# Tuning a minibinder against a DUF3253 domain-containing protein

The target is a DUF3253 domain-containing protein from Alphaproteobacteria.

Target sequence: MADEAAIEETMLRLVSERGADKTCCPSEIARALGGPHPDGWSPLMQPVRRVAVRLTKAGRVQILRKGKPVEDPDDFRGIYRLSLPRA

Starting minibinder: LNLSDEEIIILVAELAFDEPISEKVAKRIAKRLSKKQLNKLKEGYAKIKGLSKKMQSYKMMRVIYDAGIDVEDLLDLIEEVEDEEEEN

In silico complex, binder last:
């Protein structure tokens, strides 16, 4: 069972460490919790996405596709990045 | 299994990252990989192609890893090539 509290803590830490001008890949969060081998981190990608959506709605992070904020965090696909919210 | 280099790259992007890419983008990405890496991707996919699409997606990260490809490097490459093709 994924620990969403640990994911949230890790996500906020890594996104903050990158700063306002850079982004964090969701796989970085998954690997920090599940280790370097994909058998450990790959199953975490779904709960990471779920936390990312929740924190985006709360104004704590921002989901980016191709450098631009997604319009609907509940309705996007593909490669995405995470950052601190931008003005 | 008679997948072209472009076809395996399209499958990898879709299954691992839910990222649809064109044949033109896939061809450029394939040129940035070694023949050995491309063959390993094809071999790894052949082992999982009989599984459900959901399970193929879960296992594709291992296929990439076993091919000697860094997942983040592949993500960066896909984004780079897509940006270049949007200019054209």
């Amino acid at each position: 069972m994924a620990d969403e509290a640990a994911i949230e803590e890790t996500m906020l830490r890594l996104v903050s460490e990158r700063g306002a001008d850079k982004t964090c890949c969701p796989s970085e969060i998954a690997r920090a919790l599940g280790g370097p081998h994909p058998d450990g981190w790959s199953p975490l990608m779904q709960p990471v996405r779920r936390v990312a959506v929740r924190l985006t709605k709360a104004g704590r992070v921002q989901i980016l596709r191709k450098g631009k904020p997604v319009e609907d965090p509940d309705d996007f696909r593909g490669i995405y990045r995470l950052s601190l919210p931008r003005a | 299994l008679n997948l072209s280099d472009e076809e395996i790259i399209i499958l990898v992007a879709e299954l691992a990252f839910d990222e649809p890419i064109s044949e033109k983008v896939a061809k450029r990405i394939a040129k940035r990989l070694s023949k050995k890496q491309l063959n390993k991707l094809k071999e790894g996919y052949a082992k999982i192609k009989g599984l459900s699409k959901k399970m193929q997606s879960y296992k594709m990260m291992r296929v990439i890893y076993d091919a000697g490809i860094d997942v983040e490097d592949l993500l960066d490459l896909i984004e780079e090539v897509e940006d270049e093709e949007e200019e054209n």

Every structure here, and every verdict on whether a change strengthens, weakens or maintains binding, is computed rather than measured.

## Variant 1: Y58I/M61F

Q: After Y58I/M61F, does predicted binding to the target go down?

A: No, it goes up instead. Both changes sit in the binder's helix 4. Y58 only grazes the target's S42, whereas I58 packs against S42 and P43 and makes a backbone hydrogen bond to S42. F61 keeps the methionine's contacts with the target's W41 and S42 and also reaches M45. Elsewhere, the binder's D18 loses a backbone hydrogen bond to the target's R77.

The new hydrophobic side chains seem to fit this patch better, though their contributions cannot be separated here. Both are carried forward in the parent sequence, the running best on which each variant is built and against which it is judged.

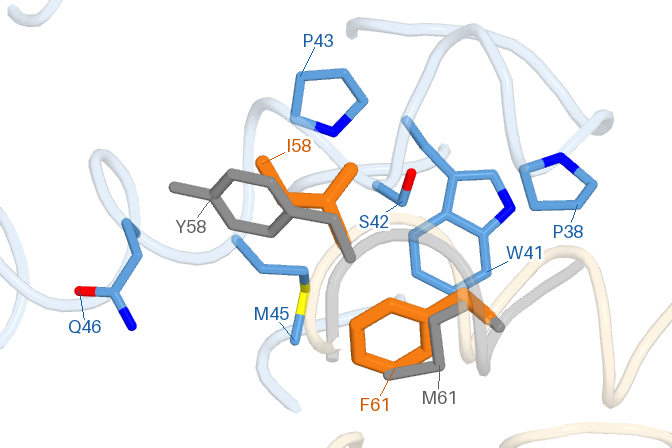
Y58I/M61F beside the target's W41, S42, P43 and M45, with old side chains in gray, new ones in orange and target residues in blue. Each close-up shows one of several predicted models, with close polar atoms joined by dashes; the description keeps to bonds found in a majority of the models.

## Variant 2: E79I

Q: Is the target expected to be bound less tightly after E79I?

A: No, about equally tightly. The binder's E79, in helix 5, rests against the target's I79 and forms a salt bridge with its R81. Isoleucine keeps the packing but has no charge to pair with the arginine. That salt bridge appears dispensable, at least in this setting. With nothing gained, the parent sequence keeps E79.

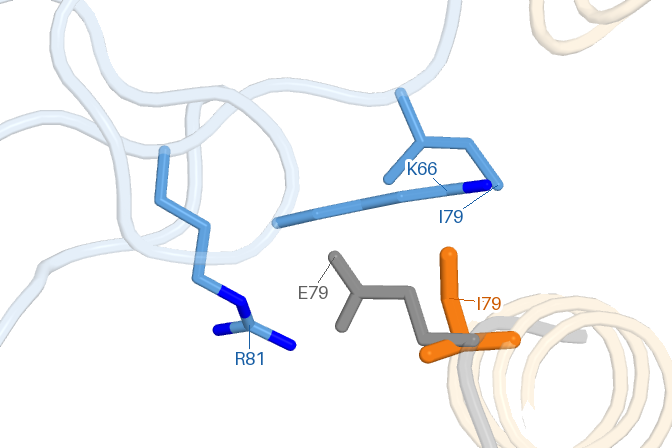
The binder's E79I change with the target's K66, I79 and R81.

## Variant 3: E79Q

Q: Does E79Q damage modelled binding?

A: It does; predicted binding suffers. Glutamine also stays against the target's I79 and gives up the salt bridge to R81. This time, the binder's D76 loses its own bridge to R81 as well.

It is tempting to blame that extra loss, but the contacts alone do not establish why glutamine fares worse than isoleucine. The change is dropped.

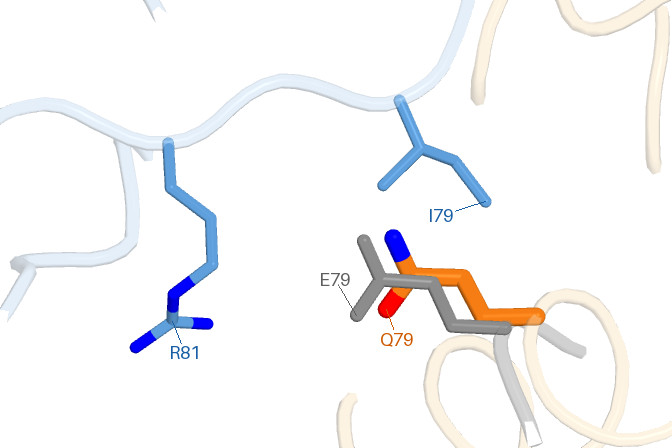
The binder's E79Q change with the target's I79 and R81.

## Variant 4: Y65A/D70N

Q: In which direction does Y65A/D70N push predicted binding?

A: Downward. The binder's Y65, in helix 4, lies against the target's H37 and P38, while the much shorter alanine reaches only P38. Position 70, in a binder loop, has no lasting contact with the target as either aspartate or asparagine.

Aromatic rings pack well against histidine and proline, so losing the ring is a plausible cause, although D70N could contribute indirectly. Neither change is kept.

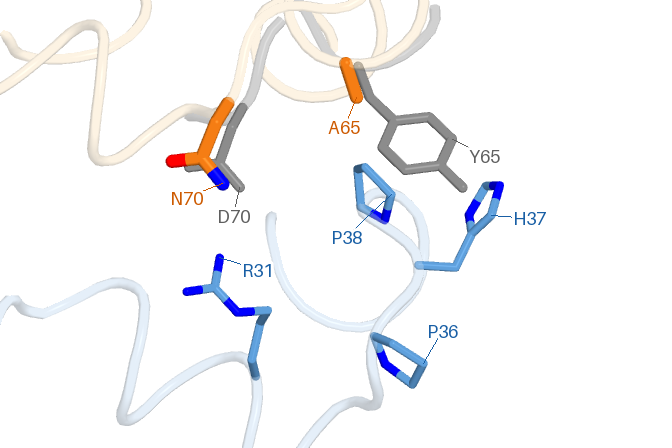
Y65A/D70N with the target's R31, P36, H37 and P38.

## Variant 5: K49R/Y65W

Q: With K49R/Y65W in place, does computed binding fall?

A: No, it rises. The binder's W65 retains the tyrosine's contacts with the target's H37 and P38 and extends to P36. The binder's E72 also picks up packing against the target's C25. Position 49, in helix 3, makes no steady contact before or after.

A broader ring probably covers this proline and histidine patch more fully, which fits the decline seen with alanine, though K49R is not tested separately. Both changes join the parent sequence.

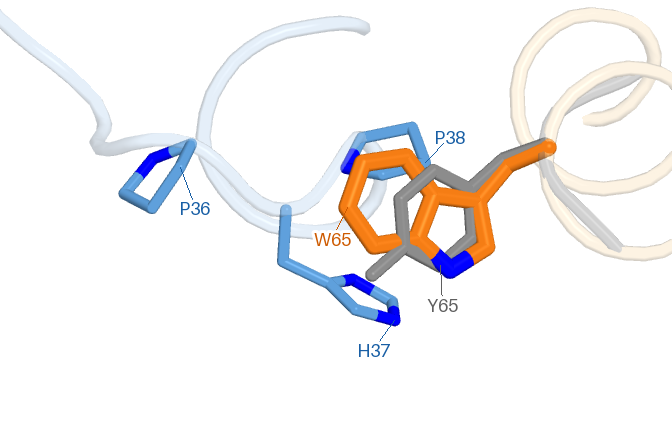
Y65W with the target's P36, H37 and P38.

## Variant 6: F61W/D76W

Q: Is the target predicted to be held less tightly after F61W/D76W?

A: Yes, far less tightly. The binder's W61 touches the same target residues as F61 does: W41, S42 and M45. In helix 5, replacing D76 trades a salt bridge with the target's R81 for a tryptophan that hardly meets it. The binder's E72 also slips away from the target's C25.

Tryptophan may be too bulky at 61, poorly suited to the charged surroundings of 76, or both. The contacts do not fully account for so large a drop, and the parent sequence stands.

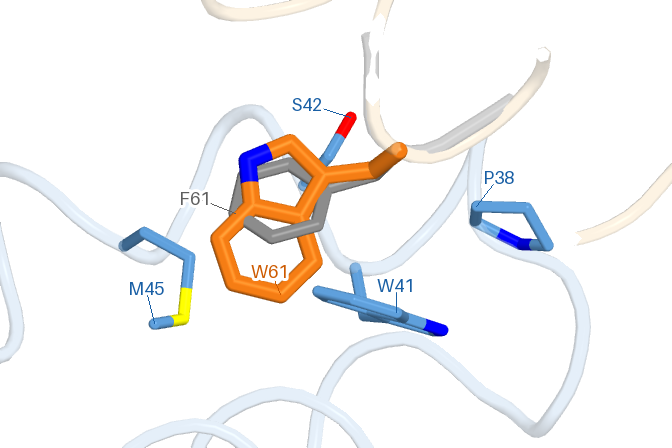
F61W with the target's P38, W41, S42 and M45.

## Variant 7: F17I/E72R

Q: Does F17I/E72R harm predicted binding?

A: It does, severely. In the binder's helix 1, I17 packs against the target's I79 as F17 does. The bigger difference is in helix 5, where E72 touches the target's C25, hydrogen bonds to S27 and forms a salt bridge with R31, despite sitting near the negatively charged E28. Arginine gives up these interactions and puts a positive charge beside R31.

The binder also loses E14's salt bridge to the target's R77 and R62's packing against its P38. Charge repulsion is the likeliest culprit, though the smaller side chain at 17 may add to the cost. Both changes are discarded.

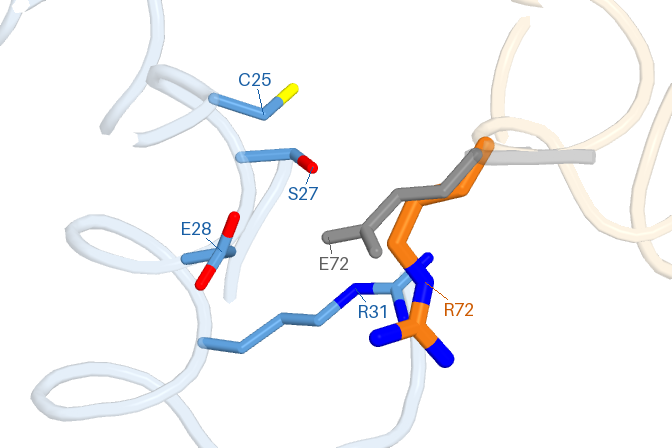
E72R with the target's C25, S27, E28 and R31.

## Variant 8: E72D/E79G

Q: Which way does E72D/E79G move modelled binding?

A: Neither way; it stays about where it is. The binder's shorter D72 no longer reaches the target's C25 or S27, but it keeps the salt bridge with R31 and avoids the close approach to E28. Glycine at binder position 79 has no lasting target contact, and the binder's D76 loses its bridge to the target's R81.

This suggests that negative charge is the main requirement at 72. The same R81 bridges disappear here as with E79Q, so their loss alone is a poor explanation for that earlier decline. The parent sequence is unchanged.

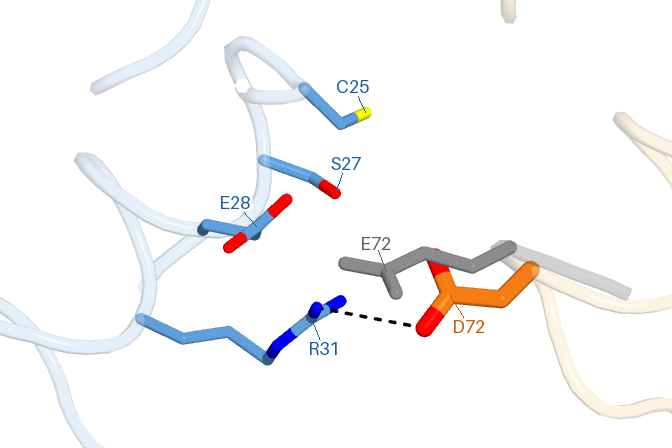
E72D with the target's C25, S27, E28 and R31.

## Variant 9: E19F/I78V

Q: After E19F/I78V, does predicted binding go down?

A: Yes, a long way. From a binder loop, E19 forms a salt bridge with the target's R65, packs against G78 and I79, and hydrogen bonds to the backbone of I79. Phenylalanine preserves only the packing. In helix 5, V78 still touches the target's I79, as I78 does. Farther off, the binder's R62 loses contact with the target's P38.

A nonpolar ring cannot replace the polar interactions of a carboxylate, which probably explains much of the drop, although I78V may share the blame. Neither change is carried forward.

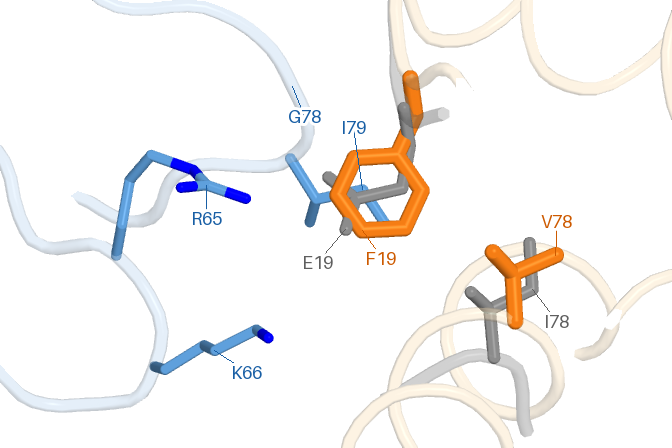
E19F/I78V with the target's R65, K66, G78 and I79.

## Variant 10: P20V/E72S

Q: Should we expect a looser hold on the target after P20V/E72S?

A: Yes, the predicted hold is looser. The binder's loop residue P20 sits against the target's R77, which valine only brushes, and the salt bridge from the binder's E14 to R77 disappears. S72 hydrogen bonds to the target's R31 but lacks the glutamate's salt bridge and its contacts with C25 and S27.

A neutral hydrogen bond may be a weak substitute for a charge pair, though the losses around R77 could matter as much. The parent sequence retains P20 and E72.

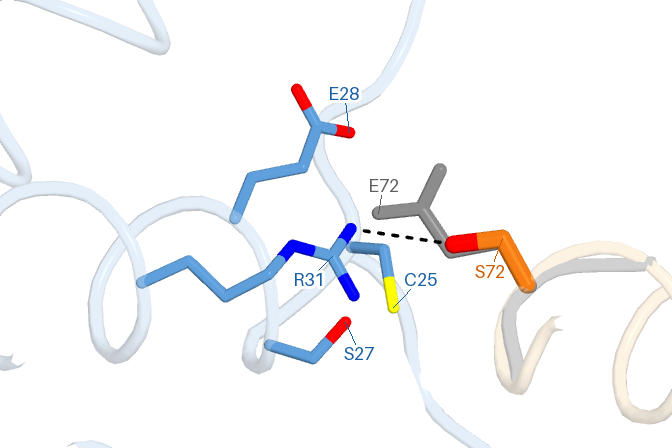
E72S with the target's C25, S27, E28 and R31.

## Variant 11: K54S/W65V

Q: Is K54S/W65V damaging to computed binding?

A: It is; predicted binding weakens. Both positions are in the binder's helix 4, where neither K54 nor S54 engages the target consistently. V65 touches the target's P38 but loses the tryptophan's reach to P36 and H37.

This echoes the alanine variant. Although each comes with a second change, together they suggest that a small hydrophobic side chain cannot stand in for a broad ring at 65. The variant is set aside.

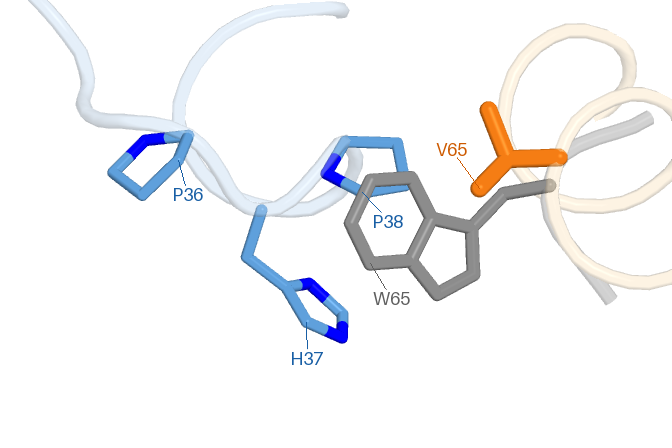
W65V with the target's P36, H37 and P38.

## Variant 12: R62Q

Q: In which direction does R62Q shift predicted binding?

A: Downward. The binder's R62, in helix 4, lies along the target's H37, P38 and D39 and forms a salt bridge with D39. Glutamine, shorter and neutral, keeps only the contact with P38.

Because this change comes alone, the cost can be assigned to position 62. Arginine seems to suit the site by combining a long packing surface with a complementary charge, and it stays in the parent sequence.

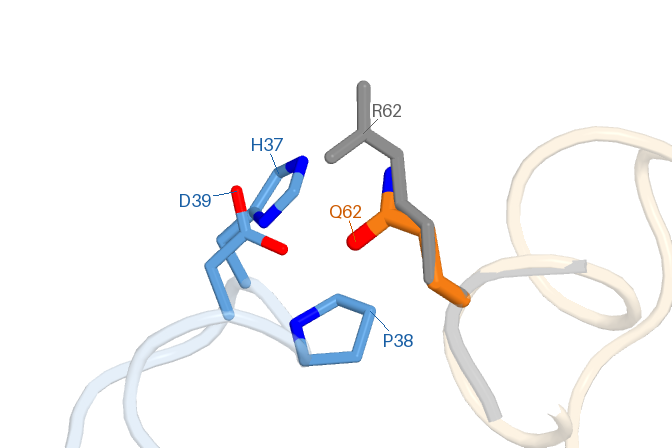
R62Q with the target's H37, P38 and D39.

## Variant 13: E19Q/F61S

Q: Does modelled binding decline after E19Q/F61S?

A: Yes, it declines. The binder's Q19 keeps the packing against the target's G78 and I79 and the hydrogen bond to the I79 backbone, but loses the salt bridge with R65. S61 touches the target's W41 and gives up S42 and M45. Nearby, the binder's I58 and R62 stop packing against the target's S42 and P38, respectively, while E72 is no longer close to the target's like-charged E28.

Either the missing charge at 19 or looser packing along helix 4 could be responsible. Neither change is kept.

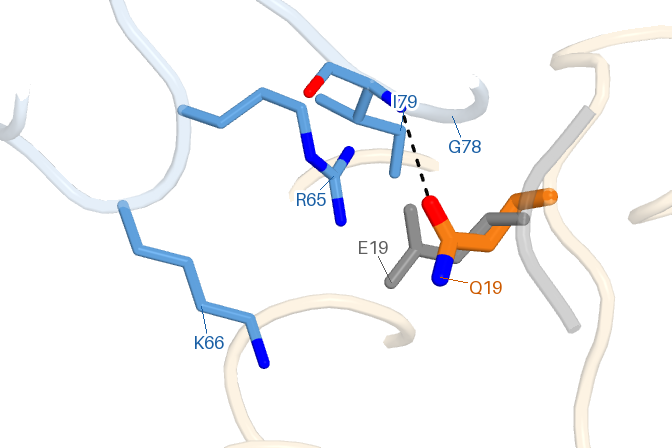
E19Q with the target's R65, K66, G78 and I79.

## Variant 14: F61A

Q: Is the target predicted to be bound less tightly after F61A?

A: No, about as tightly as before. Alanine keeps contact with the target's W41 while losing S42 and M45. The binder's R62 stops packing against the target's D39, and E72 shifts its packing from the target's C25 to R31.

The ring at 61 thus appears dispensable. That hints that Y58I matters more in variant 1 and E19Q in variant 13, though neither is tested alone and polar serine need not behave like alanine. The parent sequence keeps F61.

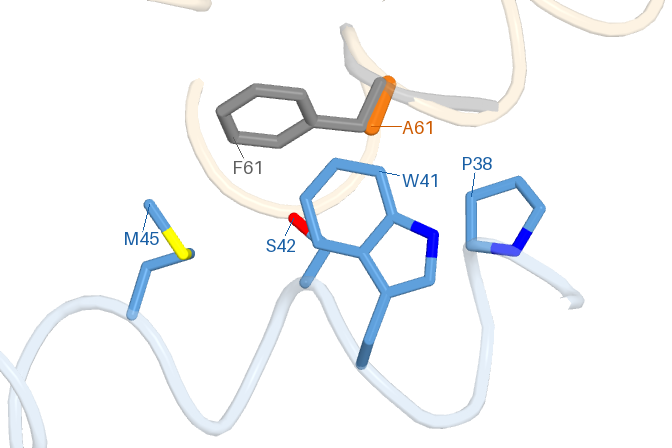
F61A with the target's P38, W41, S42 and M45.

## Variant 15: L75M

Q: Does L75M hurt predicted binding?

A: It doesn't; predicted binding improves. In the binder's helix 5, L75 touches only the target's I79. Methionine keeps that contact and also packs against C25 and R81.

Its longer, unbranched side chain probably settles onto surface that leucine cannot reach. With no accompanying change, L75M earns the credit and enters the parent sequence.

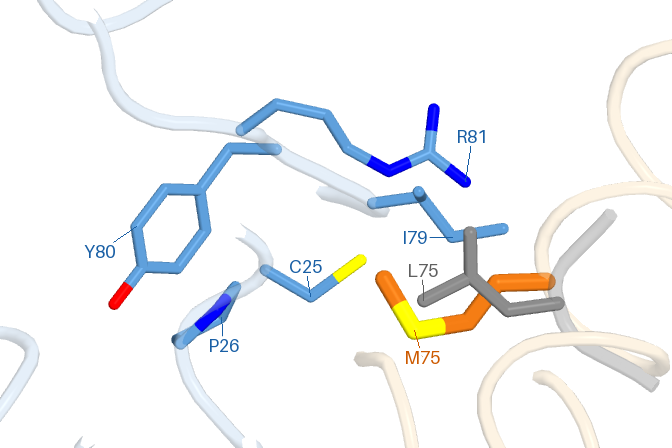
L75M with the target's C25, P26, I79, Y80 and R81.

## Variant 16: D83E

Q: Where does D83E push computed binding?

A: Nowhere; it essentially stays put. The binder's D83, in helix 5, makes only glancing contact with the target's K66, and E83 has no steady partner on the target. A change that preserves charge at the rim of the interface seems to matter little, and it is not adopted.

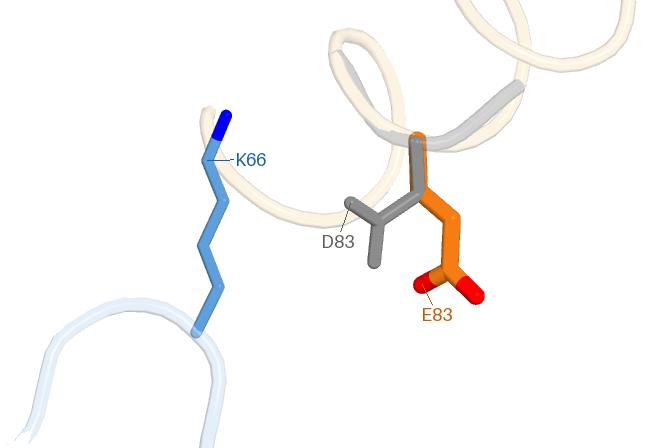
D83E with the target's K66.

## The best design and what this target wants

The best design is variant 15, which carries K49R/Y58I/M61F/Y65W/L75M. It is predicted to bind far better than the starting minibinder, and its interface is modelled with confidence.

Final sequence: LNLSDEEIIILVAELAFDEPISEKVAKRIAKRLSKKQLNKLKEGYAKIRGLSKKMQSIKMFRVIWDAGIDVEDLMDLIEEVEDEEEEN

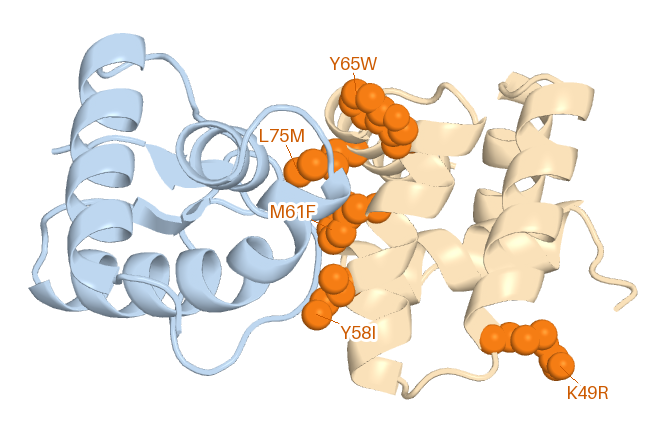
The final complex, with the target in pale blue, the binder in pale orange and side chains that differ from the start as orange spheres.

The predictions favor a binder that matches the target's charges. Glutamate at binder position 19 pairs with the target's R65 and bonds to the backbone of I79. An acidic residue at 72 meets the target's R31, and arginine at 62 meets its D39. The binder's E14, D18 and P20 gather around the target's R77, though none is tested alone.

They also favor well-shaped hydrophobic packing: isoleucine at 58 against the target's S42 and P43, a broad aromatic such as tryptophan at 65 over H37 and P38, and methionine at 75 across C25, I79 and R81. The evidence is most direct for M75, which joins the binder's F17 and I78 around the target's I79.

There is some latitude at binder positions 61, 79 and 83, where alanine, isoleucine and glutamate, respectively, leave predicted binding level. The predictions argue against a positive or neutral residue at 72, removing the charge at 19 or 62, a small side chain at 65, glutamine at 79, and tryptophans at 61 and 76 together.